Sequence edits to a minibinder against ribosomal protein L25

The target is 50S ribosomal protein L25 from Phycisphaerae.

Target sequence: MSDTTLQHLPNVQPLDAVARERVGSTYSKRLREAGRLPAVIYGRDGDCISIHMDENEAMKQLNRGFRVFRLSFEGSDCQDVKVQEFQFGHLGDNLLHIDFVRVDLDEKINSEVAVRVIGHIPGAKTIDQLMSSIEISASLGVMPRSLEVRGDTAVDGVISASSVGLPEGVDLVTEGSAVVAQNAELAG

Starting sequence of the 90-residue minibinder: GSDREYTLEDYKKFIEYIKKNRPDFLKKVEEVLEFAEKNGVSKEEFIEVFLEIAREMGIEPPGPQFAGNEDMFLFQLRRRIRKKIKEKKQ

A model of the two together, with the target as the first chain:
């Protein structure tokens, strides 16, 4: 089926999908009443495909912050997609439909990703975090959603971007000497 | 996901970051707060809901992960605030 397993693609979540020939607001309403979330796939050199998927399973992954998916279809190849657009009801409290766009999971992109300082900086009572995020480069399939740096990697109370732990396949774009966090007493 | 509980100080960090970096998103969040307060949901209750959603979505203070998550965050915020309003009308 797919050449790449999802265990090597931490930014991607699997979802089961069903292609549909019937479209239109009445049918879509019946799908939602039956617990199915309507969606469409378009883009790249493929046909526009109307689909539906389990609403609860899709919402679980969306609520966890995932936006890149491998959609599995019974009897046909998977589709690698990302969310392009949500359609909400007029009160903004119902999710009615998702537009997905086809993606290349191997495409390199730059992204600004959150950095969390773990533990303590030796000798520091408090930490002053100067950068909440750093810019990295990775393929879409392996792009981390957050990064960590150990406080004990500080040199003279300072943590630089070069000390941030980067998973395999991830390159730092931010200048390595940029100060991410420091002993708060060094601020001045 | 976050294993720790978020606090009022975390909420303040979120709001400061959003104000600086995502002012259109802040406006929408503030509209939900205003709606909540008009309908009997206190700011304290609103903050608890805000932090619960952030924790569930893996958005860590100060909140750069709001990028790409604003629509779903607002969806959850509106849904849960409307639920609380409905409960208070009992």

All structures and binding outcomes described here are computed predictions, and none comes from an experiment.

The first step makes the edit R79W in the binder's fourth helix, and the predicted effect is strongly negative. In the starting design, Arg79 lies against Asp93, in a loop of the target. With tryptophan there, the binder cannot be placed reliably, so there are no new contacts to compare. A rigid, uncharged ring is plausibly a poor substitute for a flexible, positive side chain beside an acidic residue. The starting design remains the parent sequence, the best design so far and the one on which each edit is made.

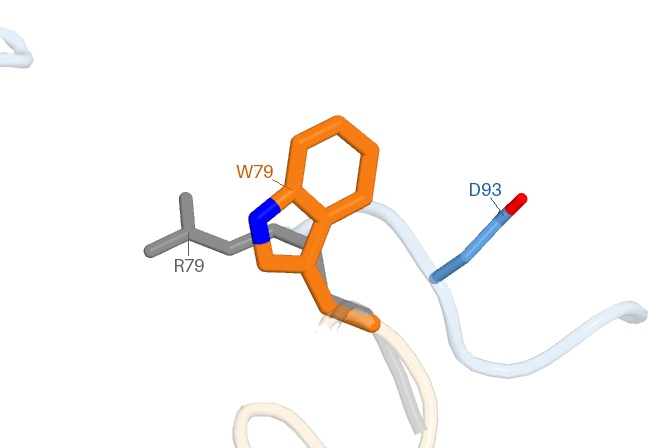
The R79W edit beside target Asp93, with the old side chain in gray, the new one in orange and the target residue in blue. Here and below, any dashes link polar atoms that lie close in one sampled model; some don't hold up in repeat predictions, and the text doesn't count them.

Step 2 tries R79H at the same position, and the modelled interaction gets weaker, though by less than with tryptophan. The binder's placement is again uncertain. Histidine is shorter than arginine and mostly neutral, so it may lack both the reach and the charge that suit target Asp93. Arg79 stays.

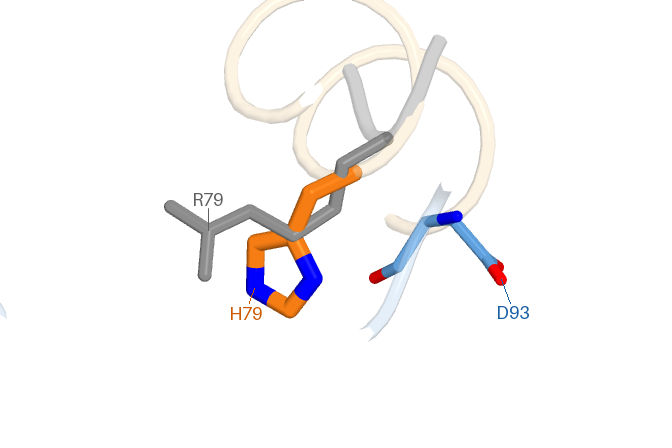
The R79H edit, shown with target Asp93.

Step 3 combines P64E and Q76E, with a neutral predicted effect. Pro64, in a binder loop, touches target Ala114 and Ser132, whereas Glu64 keeps only the Ala114 contact. In the fourth helix, Glu76 preserves the hydrogen bond that Gln76 makes to target Asn63 and also rests against that residue. Both side chains can accept a hydrogen bond from an amide, which may explain the tolerance, although opposing effects of the two edits cannot be excluded. Neither is carried forward.

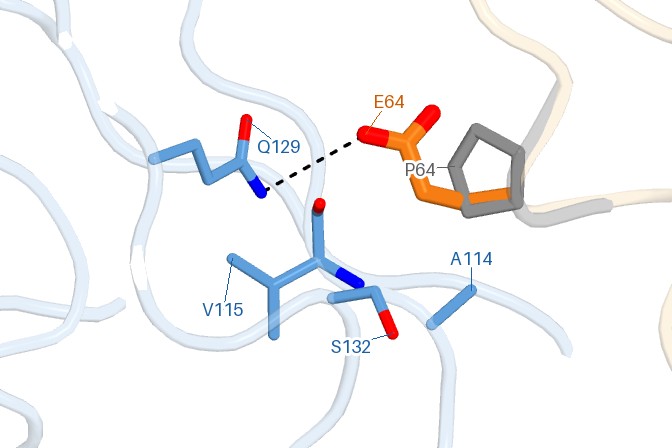
The P64E edit near target Ala114, Val115, Gln129 and Ser132, with the old binder superimposed on the new pose.

With D71Y in step 4, the modelled interaction gets much weaker. Asp71, in the binder's fourth helix, contacts Phe88 on a target strand. Tyrosine could in principle pair with that aromatic ring, but the variant yields no dependable model of the complex. The ring may be too bulky for the site, or the lost negative charge may matter. The edit is dropped.

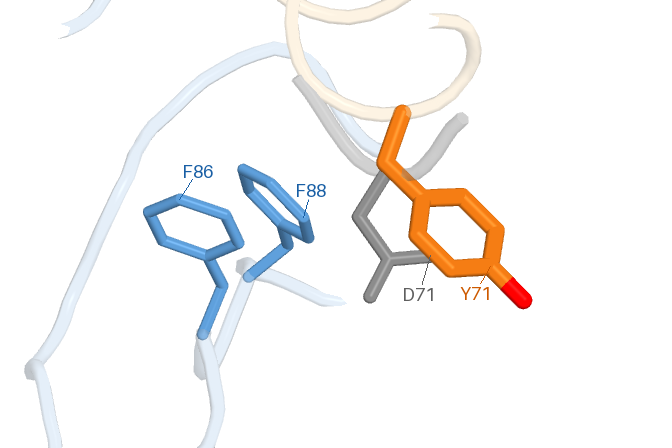
The D71Y edit with target Phe86 and Phe88.

Step 5 pairs R79H with R82N, and the predicted effect is negative. In the parent sequence, both of these fourth-helix arginines touch target Asp93, and Arg82 also forms a salt bridge with it and lies against target Leu91. The variant's contacts are unknown because its position on the target is uncertain. R79H is already unfavorable alone, so the step shows only that R82N does not rescue it. Both arginines are retained.

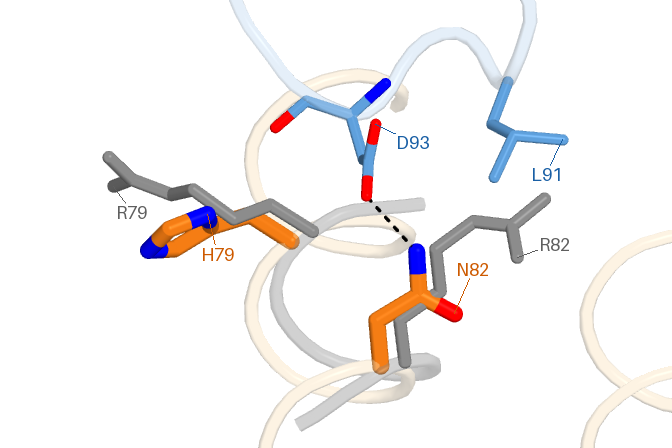
The R82N and R79H edits with target Leu91 and Asp93.

In step 6, M57E in the binder's third helix leaves the modelled interaction about as strong as before. The contact of Met57 with target Asn63 gives way to a backbone hydrogen bond between Glu57 and target Arg145. Elsewhere, binder Gly68 loses its backbone hydrogen bond to target Arg67, and binder Arg4 comes near the like-charged target Arg116. These changes may roughly cancel, and the parent sequence is unchanged.

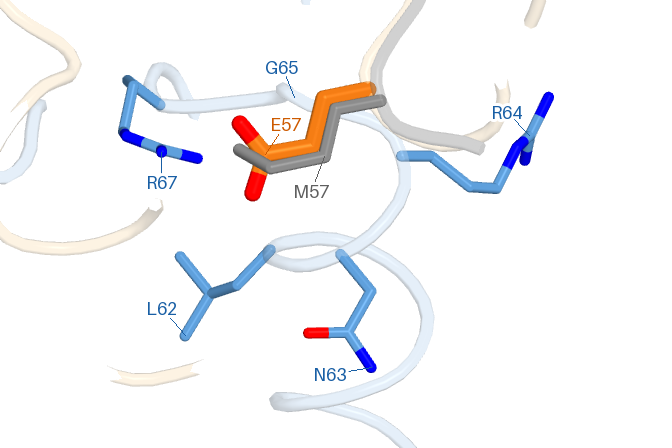
The M57E edit with target Leu62, Asn63, Arg64, Gly65 and Arg67.

The predicted effect of the neighboring edit E56S, in step 7, is also neutral. Binder Glu56 only grazes target Asn63 and Arg64, and the shorter serine keeps a faint contact with Asn63. The position appears too peripheral for this change to matter, and the edit is not kept.

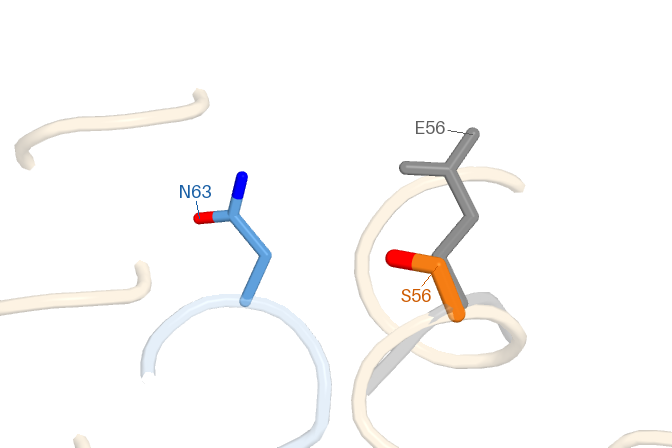
The E56S edit beside target Asn63.

Step 8 introduces R79D, and the modelled interaction gets far weaker. No trustworthy arrangement of the complex emerges, but aspartate would put a negative charge where Arg79 meets target Asp93, making repulsion likely. Tryptophan, histidine and aspartate all fall short here, which suggests that the site depends on arginine's combination of length, flexibility and positive charge. The parent sequence keeps Arg79.

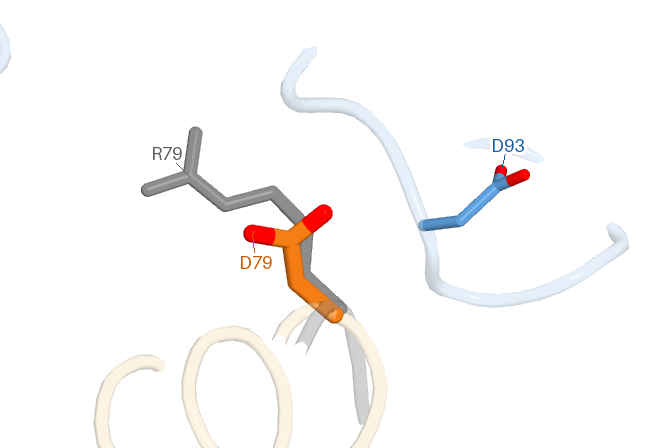
The R79D edit beside target Asp93.

Step 9 makes the edit F75M in the fourth helix, and the predicted effect is strongly positive. Binder Phe75 sits among target Met59, Phe88, Asp93, Asn94 and Leu95, and Met75 keeps these partners except Leu95. Nearby, binder Met72 gains a contact with target Phe88 and loses its contact with Leu62, while binder Arg78 now reaches target Asp93. A flexible hydrophobic chain may fit this partly polar pocket better than a rigid ring, letting the helix settle more favorably. The F75M variant becomes the parent sequence.

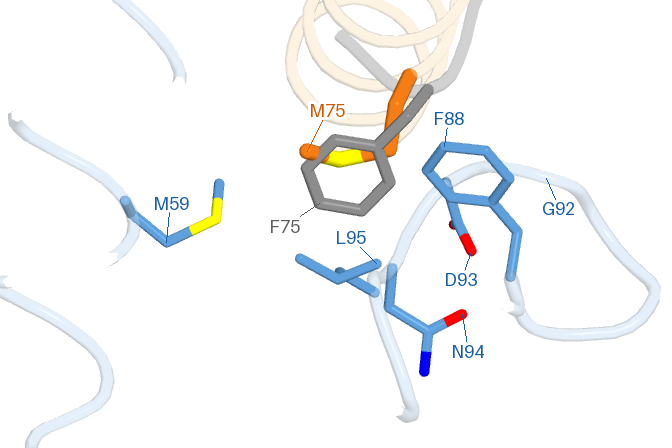
The F75M edit among target Met59, Phe88, Gly92, Asp93, Asn94 and Leu95.

In step 10, the binder loop edit N69H has essentially no predicted effect. Like Asn69, His69 hydrogen bonds to target Arg67, and its ring also lies against that residue and target Gly65. The added surface contact seems to contribute little, and Asn69 is retained.

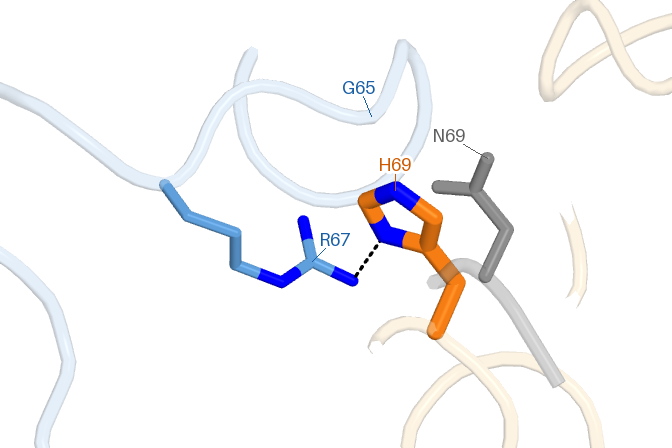
The N69H edit with target Gly65 and Arg67.

With N69E in step 11, the modelled interaction again holds steady. The hydrogen bond to target Arg67 becomes a salt bridge, and binder Met72 shifts its contact from target Met59 to Leu62. Charge pairs at a protein surface often gain little because both partners are already well solvated by water. Asparagine, histidine and glutamate thus appear to serve Arg67 about equally, and the parent sequence stands.

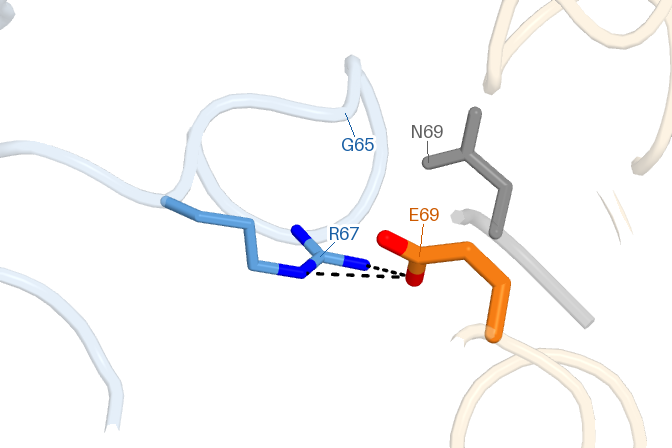
The N69E edit with target Gly65 and Arg67.

Step 12 combines D71E and R82Y in the fourth helix, and the modelled interaction gets stronger. Glu71 keeps the charge of aspartate and, being a methylene longer, reaches target Phe86 as well as Phe88. Tyr82 gives up the salt bridge with target Asp93, but still lies against Leu91 and Asp93 and adds a hydrogen bond to the Leu91 backbone. Binder Met72 regains target Leu62, and binder Met75 now touches target Leu95. Neither edit is tested alone, so the gain cannot be assigned to either, and both enter the parent sequence.

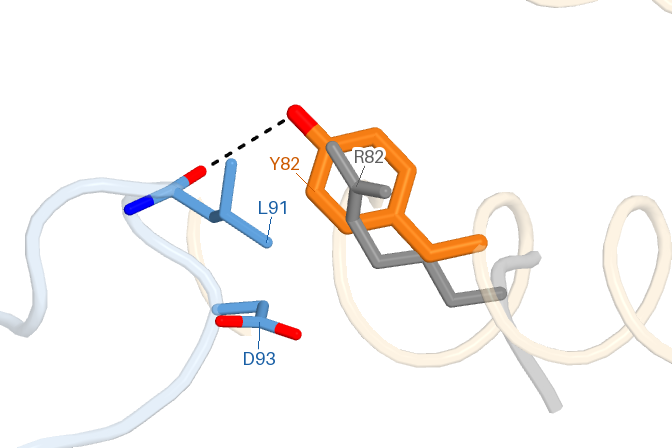
The R82Y edit with target Leu91 and Asp93.

For Y82W, in step 13, the predicted effect is negative. Binder Trp82 still hydrogen bonds to the backbone of target Leu91 and touches Asp93, but it loses the close packing that tyrosine makes with Leu91. The larger ring may be unable to form the hydrogen bond and sit snugly on this loop at the same time. Tyr82 stays.

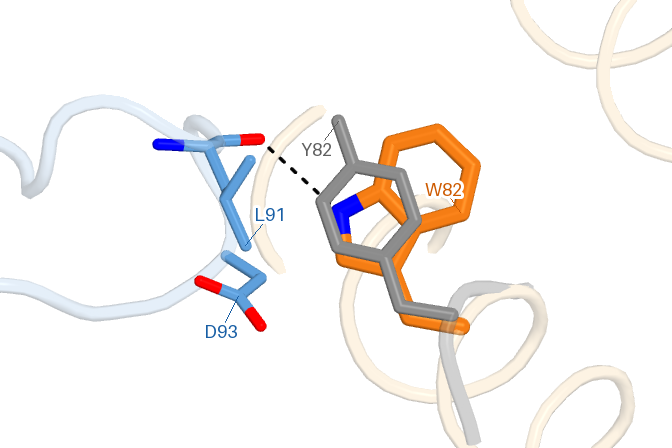
The Y82W edit with target Leu91 and Asp93.

Step 14 makes the edit M72I in the fourth helix, and the modelled interaction gets stronger. Ile72 touches the same target residues as Met72, namely Met59, Leu62 and Phe86, so the contacts do not explain the gain. One possibility is that the branched, less flexible side chain gives up less freedom when it settles on this hydrophobic patch. The edit is carried forward.

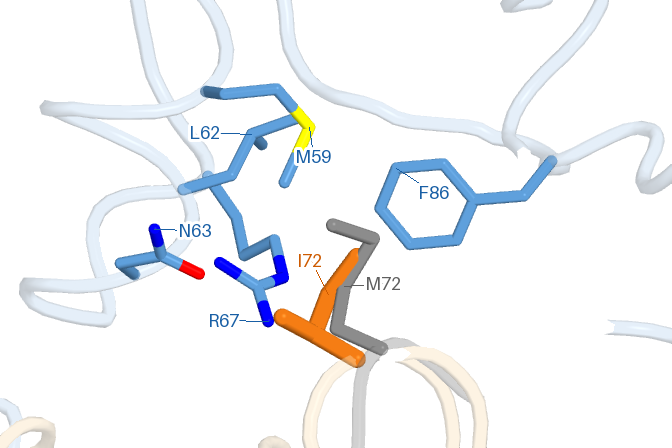
The M72I edit with target Met59, Leu62, Asn63, Arg67 and Phe86.

In step 15, the predicted effect of P64Q is neutral. Glutamine at this binder loop position touches target Ala114, just as proline does in the parent sequence. Together with the step that included P64E, this suggests that the contact demands little of the side chain. Pro64 is retained.

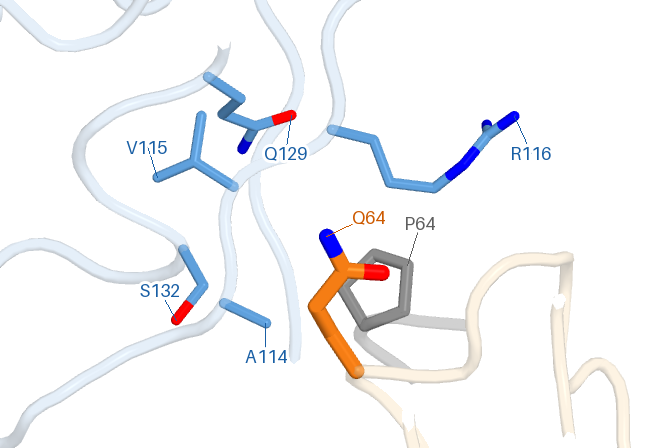
The P64Q edit with target Ala114, Val115, Arg116, Gln129 and Ser132.

The best design overall is the parent sequence from step 14, which carries D71E, M72I, F75M and R82Y. Its modelled interaction is much stronger than that of the starting design, and its interface is predicted with confidence.

Final sequence: GSDREYTLEDYKKFIEYIKKNRPDFLKKVEEVLEFAEKNGVSKEEFIEVFLEIAREMGIEPPGPQFAGNEEIFLMQLRRRIYKKIKEKKQ

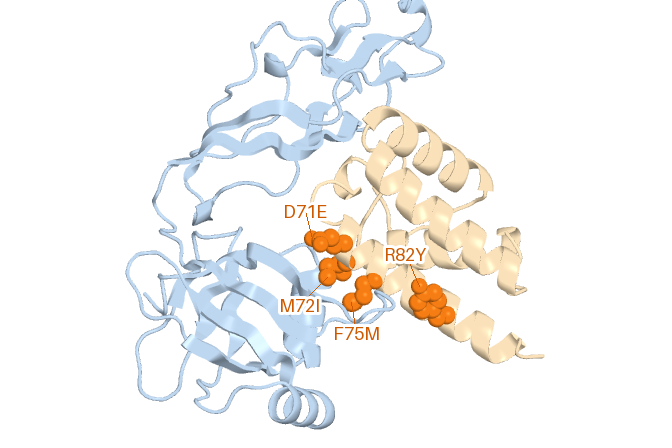
The whole final complex, with the target in pale blue, the binder in pale orange and the side chains that differ from the start as orange spheres.

The predictions favor a binder whose fourth helix carries the interface, with medium-sized, nonaromatic hydrophobic side chains at its center. Methionine at binder position 75 suits the pocket formed by target Met59, Phe88 and Asp93 to Leu95, and isoleucine at position 72 suits the adjacent patch of Met59, Leu62 and Phe86. Glutamate at position 71, against target Phe86 and Phe88, and tyrosine at position 82, bonded to the target Leu91 backbone, are favored as a pair. Position 79 favors arginine, which in the final model hydrogen bonds to the backbone of target Asp93, while binder Arg78 lies along the same loop.

Around this center, the favored design keeps polar partners for target Arg67, through the Gly68 backbone and the side chain at position 69, and for target Asn63, through position 76. Binder Glu60 also forms a salt bridge with target Arg116, and binder Tyr17 touches target Ser132, though neither position is tested. The edits tried at binder positions 56, 57, 64, 69 and 76 make little predicted difference. The predictions disfavor tryptophan, histidine or aspartate at position 79, tyrosine at 71, phenylalanine in place of methionine at 75, and tryptophan in place of tyrosine at 82.